# Designing a nanobody against CowN

The target is the N(2)-fixation sustaining protein CowN from *Beijerinckia indica* subsp. *indica*.

Target sequence: MTAQVDRYVSFKGIDWVGRSREIFARLQSHIDQANSPFWPYFTRQRKLAHSQGLDDLRVLHNYLPTLRELLENMGDLKTLGMLEELEQICM

Starting nanobody, numbered sequentially along the chain: QLQLVESGGGLVQAGGSMRLSCAASGFIEDATVGWHRQAPGKQRELVAKIFFGLKRYDDSVKGRFTISRDNTKNTVYLQMNSLKVEDTAVYYCAAGEHPPYYSFKYWGQGTQVTVSS

In silico complex, binder last:
């Protein structure tokens, strides 16, 4: 039996951890390209959030309007769609 | 306490240009900074905001106004072109909006912009 089911169960079997990981994997390309000064700030905020016990879903939610605007500006509509789908299901 | 001081307002003819400045007393590099305006008898409205180079404008000023930031001077600017009488208002600088909290904590005292026909 898995010990980590409580968050997963509250989302009715949706693998929000996996979806969050996939979104961050796609964001990592933008972070590595340094195509906005927001990305170093976002990386620091993510680390801070984790140190305070907040998970990646909360981090994505907290920066959703900014992430939407950046992804639209960059033309990364797939990552934006994944993010908006996750917001509708889990946020 | 962060303090914001607006300057650059005054009287200008319709069709003219004006540049407002907002000088901050401290670090604002990772803050959202916004320009708001309040015309007589109207509610205060957001005109433009900037966060890490991401800029957003009210539809009524898009294409005419430009927000910019100089982090070395802790100063944010609002360049206003093709001014209209309807742009007459007190313009306020505000800062401190951080996701997920989209309310501005710090406000300047405002600078009057009057556009005459």
């Amino acid at each position: 039996m898995t010990a980590q089911v409580d968050r997963y169960v509250s989302f009715k079997g949706i693998d929000w951890v996996g979806r969050s990981r996939e979104i961050f994997a796609r964001l990592q390309s933008h972070i590595d390209q340094a195509n906005s000064p927001f990305w170093p700030y976002f990386t620091r905020q993510r680390k801070l959030a984790h140190s305070q016990g907040l998970d990646d879903l909360r981090v994505l939610h907290n920066y959703l309007p900014t992430l939407r605007e950046l992804l639209e500006n960059m033309g990364d509509l797939k990552t934006l769609g994944m993010l908006e789908e996750l917001e509708q299901i889990c946020m | 306490q962060l303090q914001l001081v607006e300057s650059g307002g005054g009287l200008v003819q319709a069709g003219g240009s004006m540049r407002l400045s907002c000088a901050a007393s401290g670090f604002i590099e990772d803050a959202t900074v916004g320009w708001h305006r309040q015309a007589p008898g109207k509610q205060r409205e957001l005109v433009a905001k900037i966060f890490f180079g991401l800029k957003r404008y009210d539809d009524s000023v898009k294409g005419r106004f430009t927000i910019s930031r100089d982090n070395t001077k802790n100063t944010v600017y609002l360049q206003m072109n093709s001014l209209k009488v309807e742009d007459t208002a007190v313009y306020y600088c505000a800062a401190g909006e951080h996701p997920p909290y989209y309310s501005f904590k710090y406000w300047g005292q405002g600078t009057q912009v009057t556009v005459s026909s």

All structures and binding outcomes here are computed, and none has been measured.

## 1. H98Y

What does H98Y, in the binder's CDR3 loop, do to binding?

Prediction: It leaves binding about unchanged. Tyrosine offers a larger aromatic side chain, but neither version can be placed reliably on CowN. The starting design remains the parent sequence, the best so far and the basis for further substitutions.

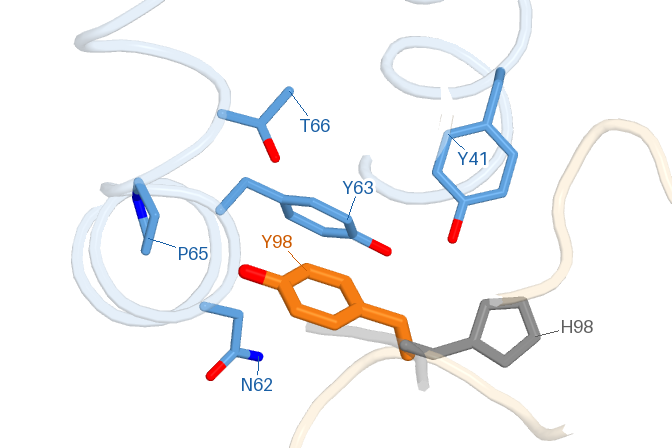
H98Y near target Tyr41, Tyr63 and Thr66, with the old side chain gray, the new one orange and target residues blue. In every panel, a dashed line is a polar contact in that particular model; the discussion ignores those that don't recur across predictions.

## 2. P99G/P100D

Suppose CDR3 carries P99G/P100D. Does the nanobody become a poorer binder?

Prediction: Yes, a poorer one. Replacing both prolines may make the loop floppier, though no dependable pose exists to confirm this. The parent sequence stays.

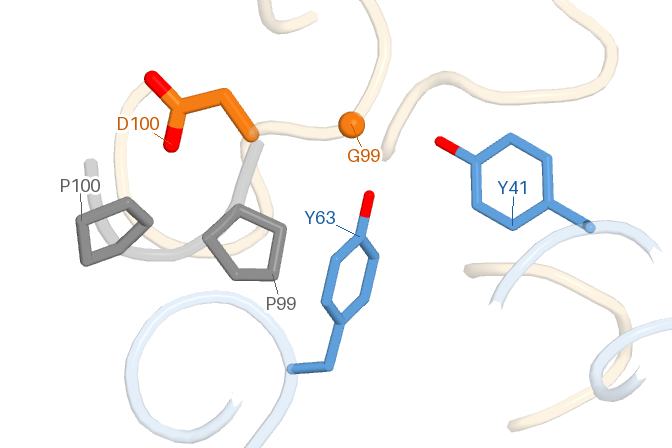
P99G/P100D near target Tyr41 and Tyr63, with the old binder laid onto the new pose.

## 3. L54I/P99L/P100D

Might L54I/P99L/P100D, spanning CDR2 and CDR3, bind more poorly?

Prediction: Yes, poorer binding is expected, and the variant is dropped. Binder positions 54 and 99 stay nonpolar while 100 gains a negative charge. The binding geometry is too uncertain to explain the loss.

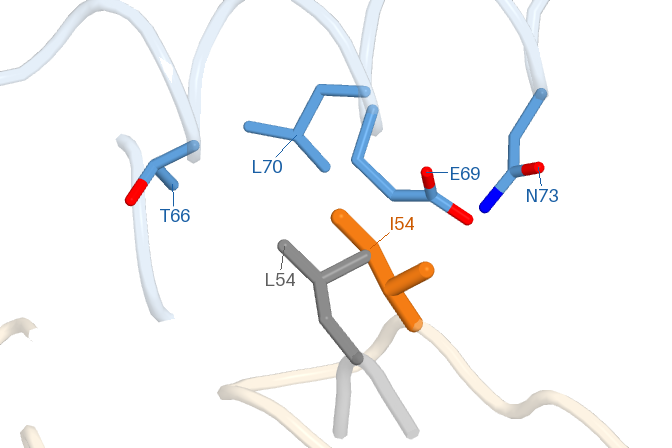
L54I with target Thr66, Glu69, Leu70 and Asn73.

## 4. L54I/P99G/P100D

Would L54I/P99G/P100D tighten or loosen the grip on CowN?

Prediction: Loosen it, so the parent sequence stands. Again there are no trustworthy contacts to read. Variants 2 to 4 all lose binder Pro99 and gain Asp100, so they cannot separate those effects.

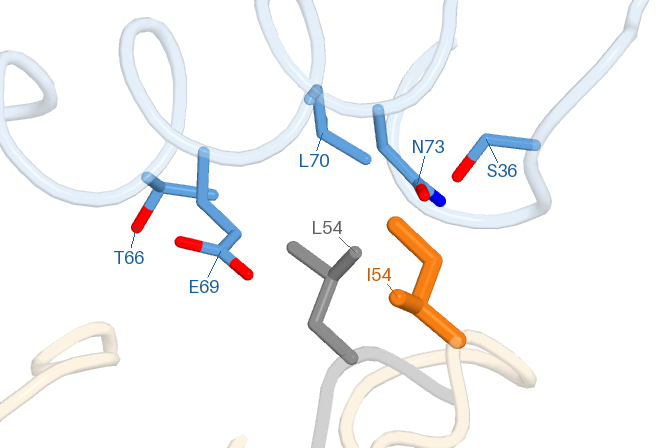
L54I with target Ser36, Thr66, Glu69 and Leu70.

## 5. G53D/H98Y/Y101R

How does G53D/H98Y/Y101R affect binding?

Prediction: It enhances binding, and a credible pose emerges. In CDR2, where glycine offered no side chain, Asp53 hydrogen-bonds to Ser36 and rests against Pro37 in a target loop. A short carboxylate is a natural partner for serine.

The binder's Tyr98 and Arg101 make no lasting contact, so Asp53 is a plausible contributor, but its effect is not isolated. All three substitutions enter the parent sequence.

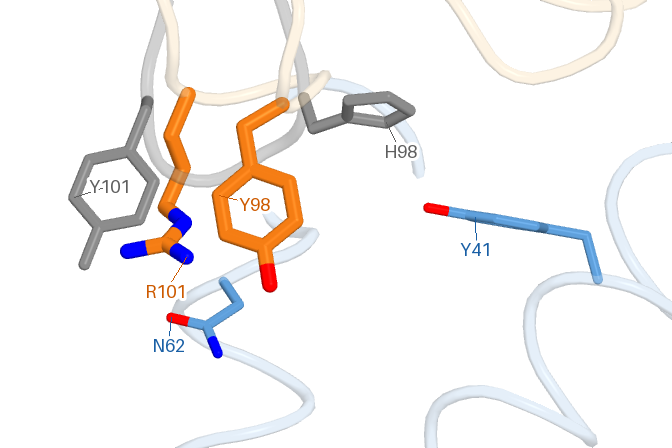
H98Y/Y101R with target Tyr41 and Asn62.

## 6. F51L/D53Q

Suppose CDR2 carries F51L/D53Q. Is the result a poorer binder?

Prediction: Yes, a poorer one, and the pose becomes uncertain again. In the parent sequence, Phe51 lies against target Phe38 and Thr66, while Asp53 bonds to target Ser36. Leucine lacks the aromatic face and glutamine is longer and uncharged, so either could disturb the fit. Neither is kept.

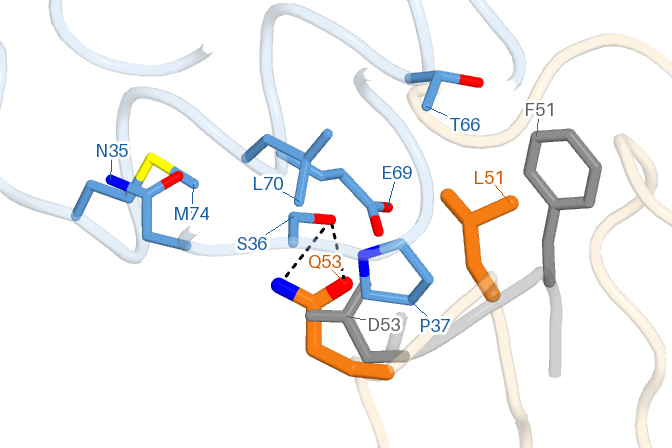
F51L/D53Q with target Ser36, Pro37, Thr66 and Leu70.

## 7. L54I/R101Y

Might the L54I/R101Y variant bind more poorly?

Prediction: No; binding should be similar. Binder Leu54 touches target Thr66, Glu69 and Leu70, whereas Ile54 loses Thr66. The restored binder Tyr101 meets target Pro65 and hydrogen-bonds to Thr66, where arginine had no steady partner.

Binder Tyr98 also reaches target Tyr41, and binder Tyr102 hydrogen-bonds to target Asn62. Extra contacts evidently need not improve predicted binding, and the parent sequence is unchanged.

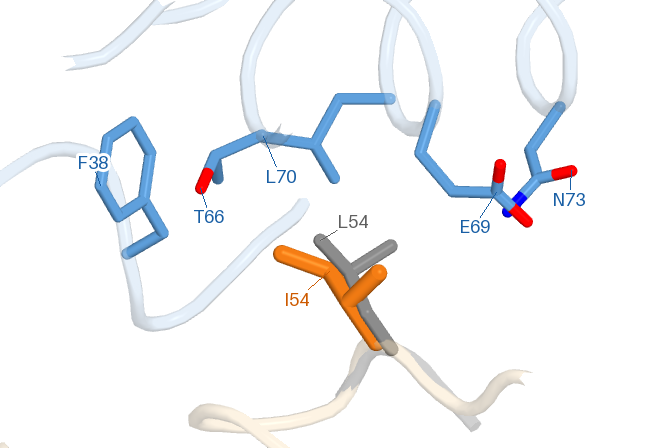
L54I with target Phe38, Thr66, Glu69 and Leu70.

## 8. D30E/L54I

Would D30E/L54I tighten or loosen the grip?

Prediction: Tighten it. In CDR1, Glu30 keeps aspartate's contact with target Tyr41 and adds a salt bridge to target Arg44, probably because its extra methylene brings the charge within reach. Binder Ile54 covers the same helical target residues as leucine: Thr66, Glu69 and Leu70.

The salt bridge is the likelier explanation, although D30E is not tested alone. Both substitutions are carried forward.

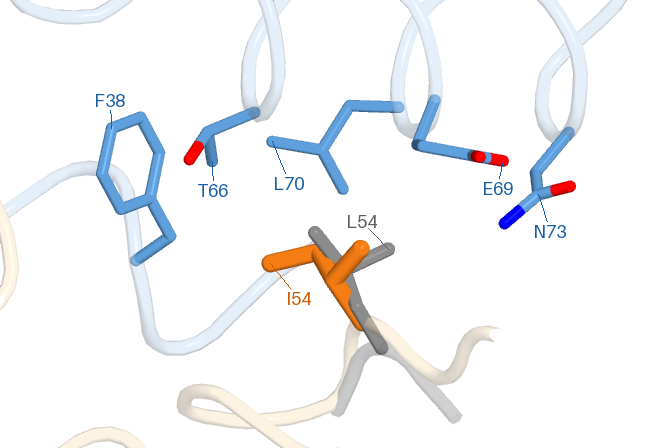
L54I beside target Phe38, Thr66, Glu69 and Leu70.

## 9. F52I/Y102E

What does F52I/Y102E do to binding?

Prediction: It leaves binding much the same and is not adopted. In CDR2, Ile52 sits against target Pro37, Phe38 and Tyr41 as phenylalanine does, suggesting that this patch accepts nonpolar bulk without a ring. In CDR3, Tyr102 only grazes target Pro65, and Glu102 finds no stable partner.

Elsewhere, binder Phe51 trades target Thr66 for Tyr63, binder Tyr98 gains target Pro65, and binder Asp53 loses its packing against target Ser36. Binder Arg56 also nears the like-charged target Arg68. These changes may offset one another.

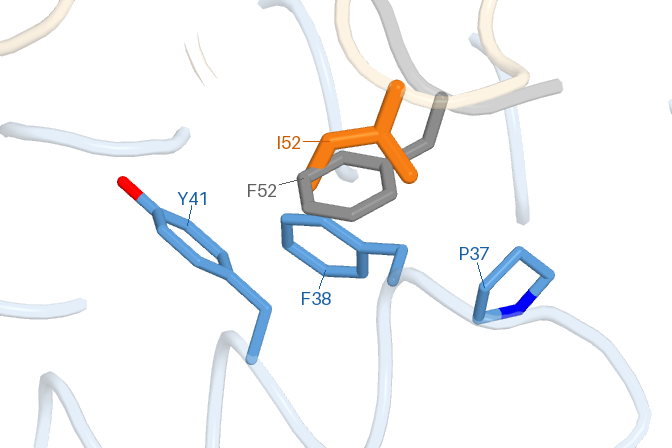
F52I with target Pro37, Phe38 and Tyr41.

## 10. P99R

Suppose P99R is present. Does the nanobody bind less well?

Prediction: No, about as well as before. Binder Pro99 rests on target Asn62 and Tyr63, while the long, charged arginine settles on nothing. Also lost are the salt bridge from binder Arg56 to target Glu69, the hydrogen bond from binder Tyr98 to target Thr66, and binder Asp53's packing against target Ser36. The contacts do not explain why this costs so little. The parent sequence stays.

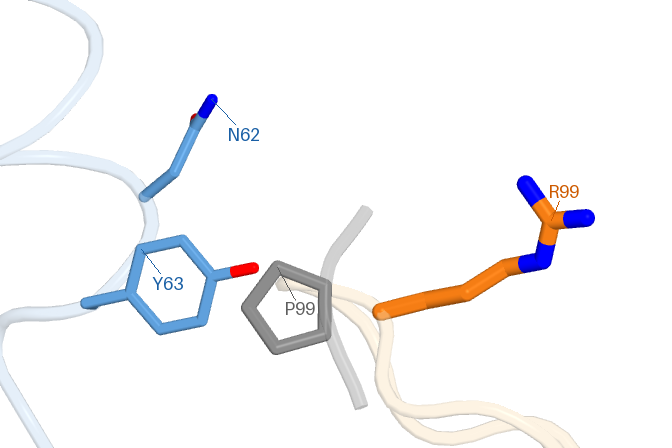
P99R with target Asn62 and Tyr63.

## 11. P99G

Might P99G on its own weaken binding?

Prediction: No; binding should be similar. Glycine gives up proline's contacts with target Asn62 and Tyr63, and binder Asp53 again loses its packing against target Ser36. Position 99 appears tolerant, and the substitution is not kept.

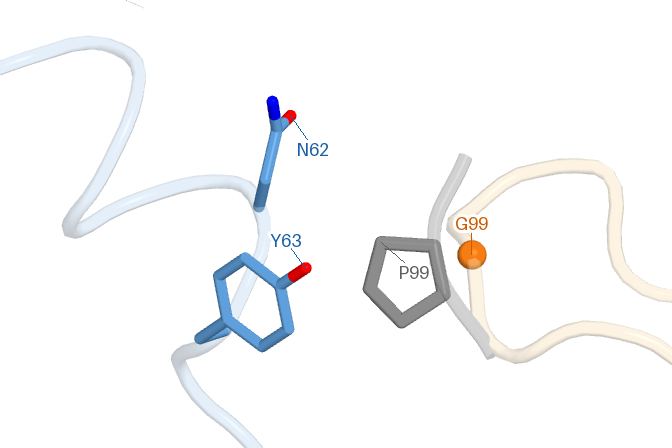
P99G with target Asn62 and Tyr63.

## 12. P99L

Would P99L tighten or loosen the hold on CowN?

Prediction: Tighten it slightly, and Leu99 joins the parent sequence. Leucine touches target Asn62 and Tyr63 as proline does, perhaps fitting them a little more snugly.

Since neither P99G nor P99L hurts alone, suspicion for variants 2 to 4 falls on P100D, although those come from a different parent sequence.

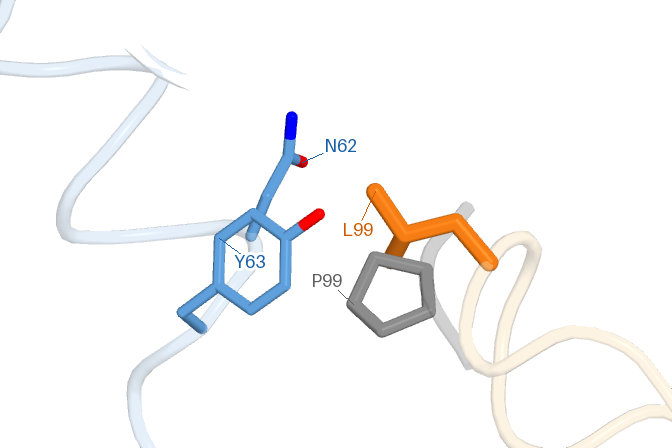
P99L with target Asn62 and Tyr63.

## 13. K55A

What effect does K55A, in CDR2, have on binding?

Prediction: Essentially none. Neither lysine nor alanine engages the target steadily, which may be why removing the charge matters little. Neighboring binder Arg56 gains packing against target Glu69, but the parent sequence keeps Lys55.

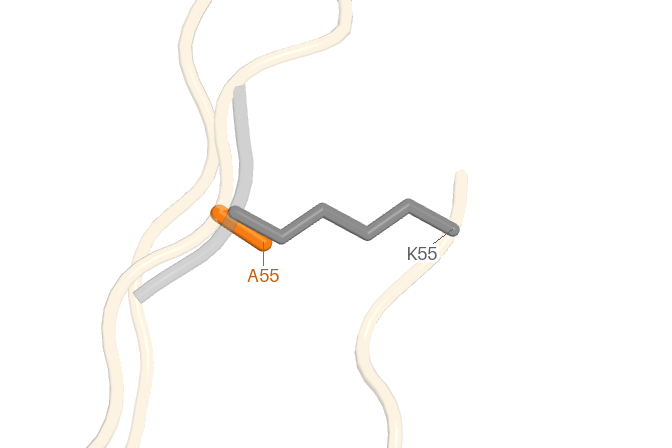
K55A, with no target residue close enough to draw.

## 14. D53W/Y102W

Suppose the nanobody carries D53W/Y102W. Is it a poorer binder?

Prediction: Yes, a poorer one, and it is set aside. Binder Trp53 leaves aspartate's partners, target Ser36 and Pro37, for Phe38, Thr66, Glu69 and Leu70, hydrogen-bonding to Glu69. Binder position 102 has no steady contact before or after.

Binder Phe51 exchanges target Phe38 and Thr66 for Tyr63, and binder Phe52 loses target Pro37. Binder Glu29 and Ile54 pick up target Pro37 and Pro65, respectively. The bulky indole may be displacing CDR2 from a more favorable arrangement.

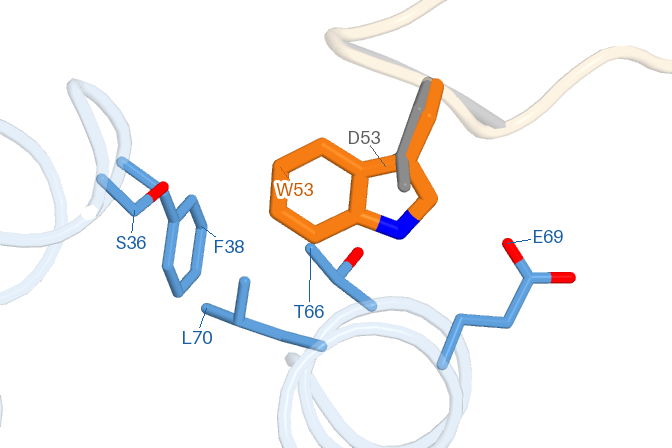
D53W with target Ser36, Phe38, Thr66, Glu69 and Leu70, the old binder laid onto the new pose.

## 15. S103E

Might S103E, in CDR3, be expected to bind more poorly?

Prediction: No; similar binding is expected. Neither serine nor glutamate makes a persistent target contact, so the added charge probably has little to act on. The parent sequence keeps serine.

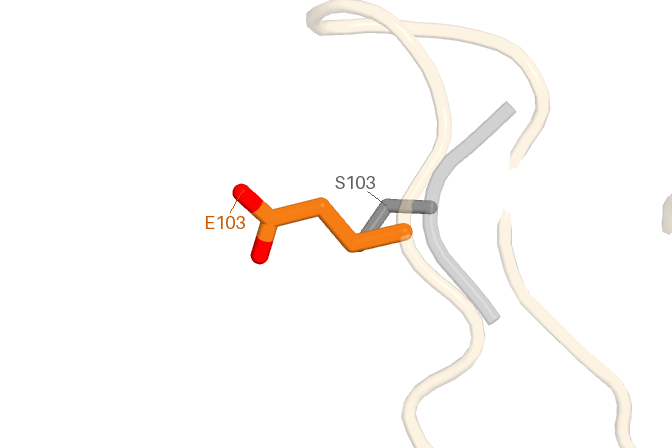
S103E, with no target residue near enough to show.

## 16. E30Y/D53M/Y102Q

Would E30Y/D53M/Y102Q tighten or loosen the grip?

Prediction: Loosen it, and the variant is not kept. Binder Tyr30 touches target Tyr41 and Arg44 but cannot form glutamate's salt bridge. Binder Met53 gives up target Ser36 and Pro37 for Thr66, Glu69 and Leu70, while binder position 102 stays unengaged.

The pose shifts: binder Phe51 swaps target Phe38 and Thr66 for Tyr63, binder Ile54 swaps target Leu70 for Pro65, and binder Glu29 meets target Pro37. Losing the salt bridge and the Ser36 hydrogen bond together is a plausible cause.

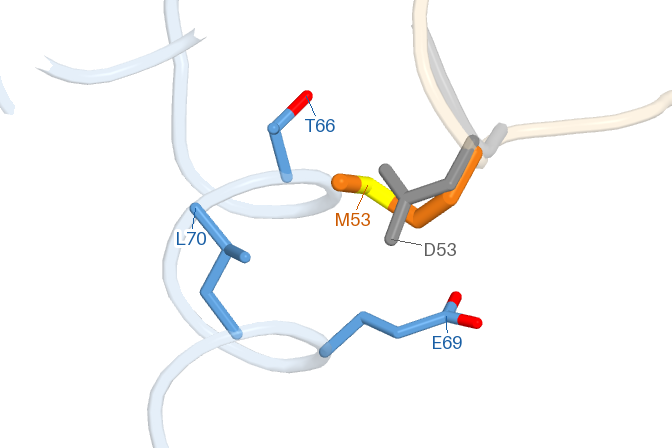
D53M with target Thr66, Glu69 and Leu70, the old binder laid onto the new pose.

## What CowN wants from a binder

The best design carries D30E/G53D/L54I/H98Y/P99L/Y101R. It is predicted to bind far better than the start, with moderate confidence in the modelled interface.

Final sequence: QLQLVESGGGLVQAGGSMRLSCAASGFIEEATVGWHRQAPGKQRELVAKIFFDIKRYDDSVKGRFTISRDNTKNTVYLQMNSLKVEDTAVYYCAAGEYLPRYSFKYWGQGTQVTVSS

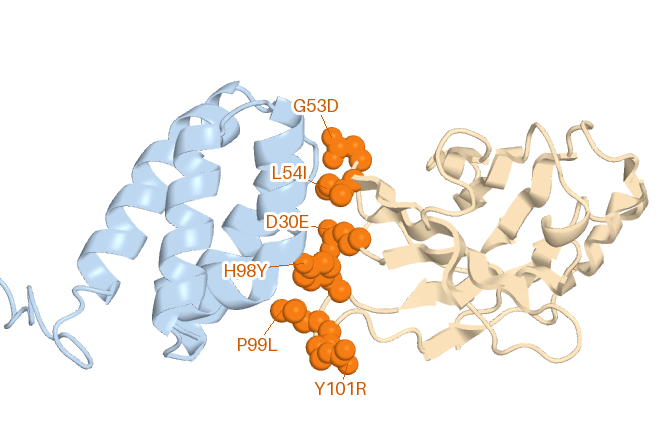
The final complex, with the target pale blue, the binder pale orange and side chains that differ from the start as orange spheres.

The predictions favor a nonpolar center built from CDR2. Binder Phe51 and Phe52 cover target Phe38 and Tyr41, with isoleucine apparently tolerated at 52, while binder Ile54 lies against target Thr66, Glu69 and Leu70.

Around that center, they favor acidic side chains of suitable length: binder Glu30 for target Arg44, and the shorter binder Asp53 for target Ser36. In CDR3, Tyr98 touches target Tyr63 and hydrogen-bonds to Thr66, and leucine has a slight edge at 99. Binder positions 55 and 103 appear to matter little.

The predictions argue against longer, uncharged residues at binder position 53, removing the ring at 51 or the charge at 30, and aspartate at 100. Each of these appears only alongside other substitutions, so its individual cost remains an inference.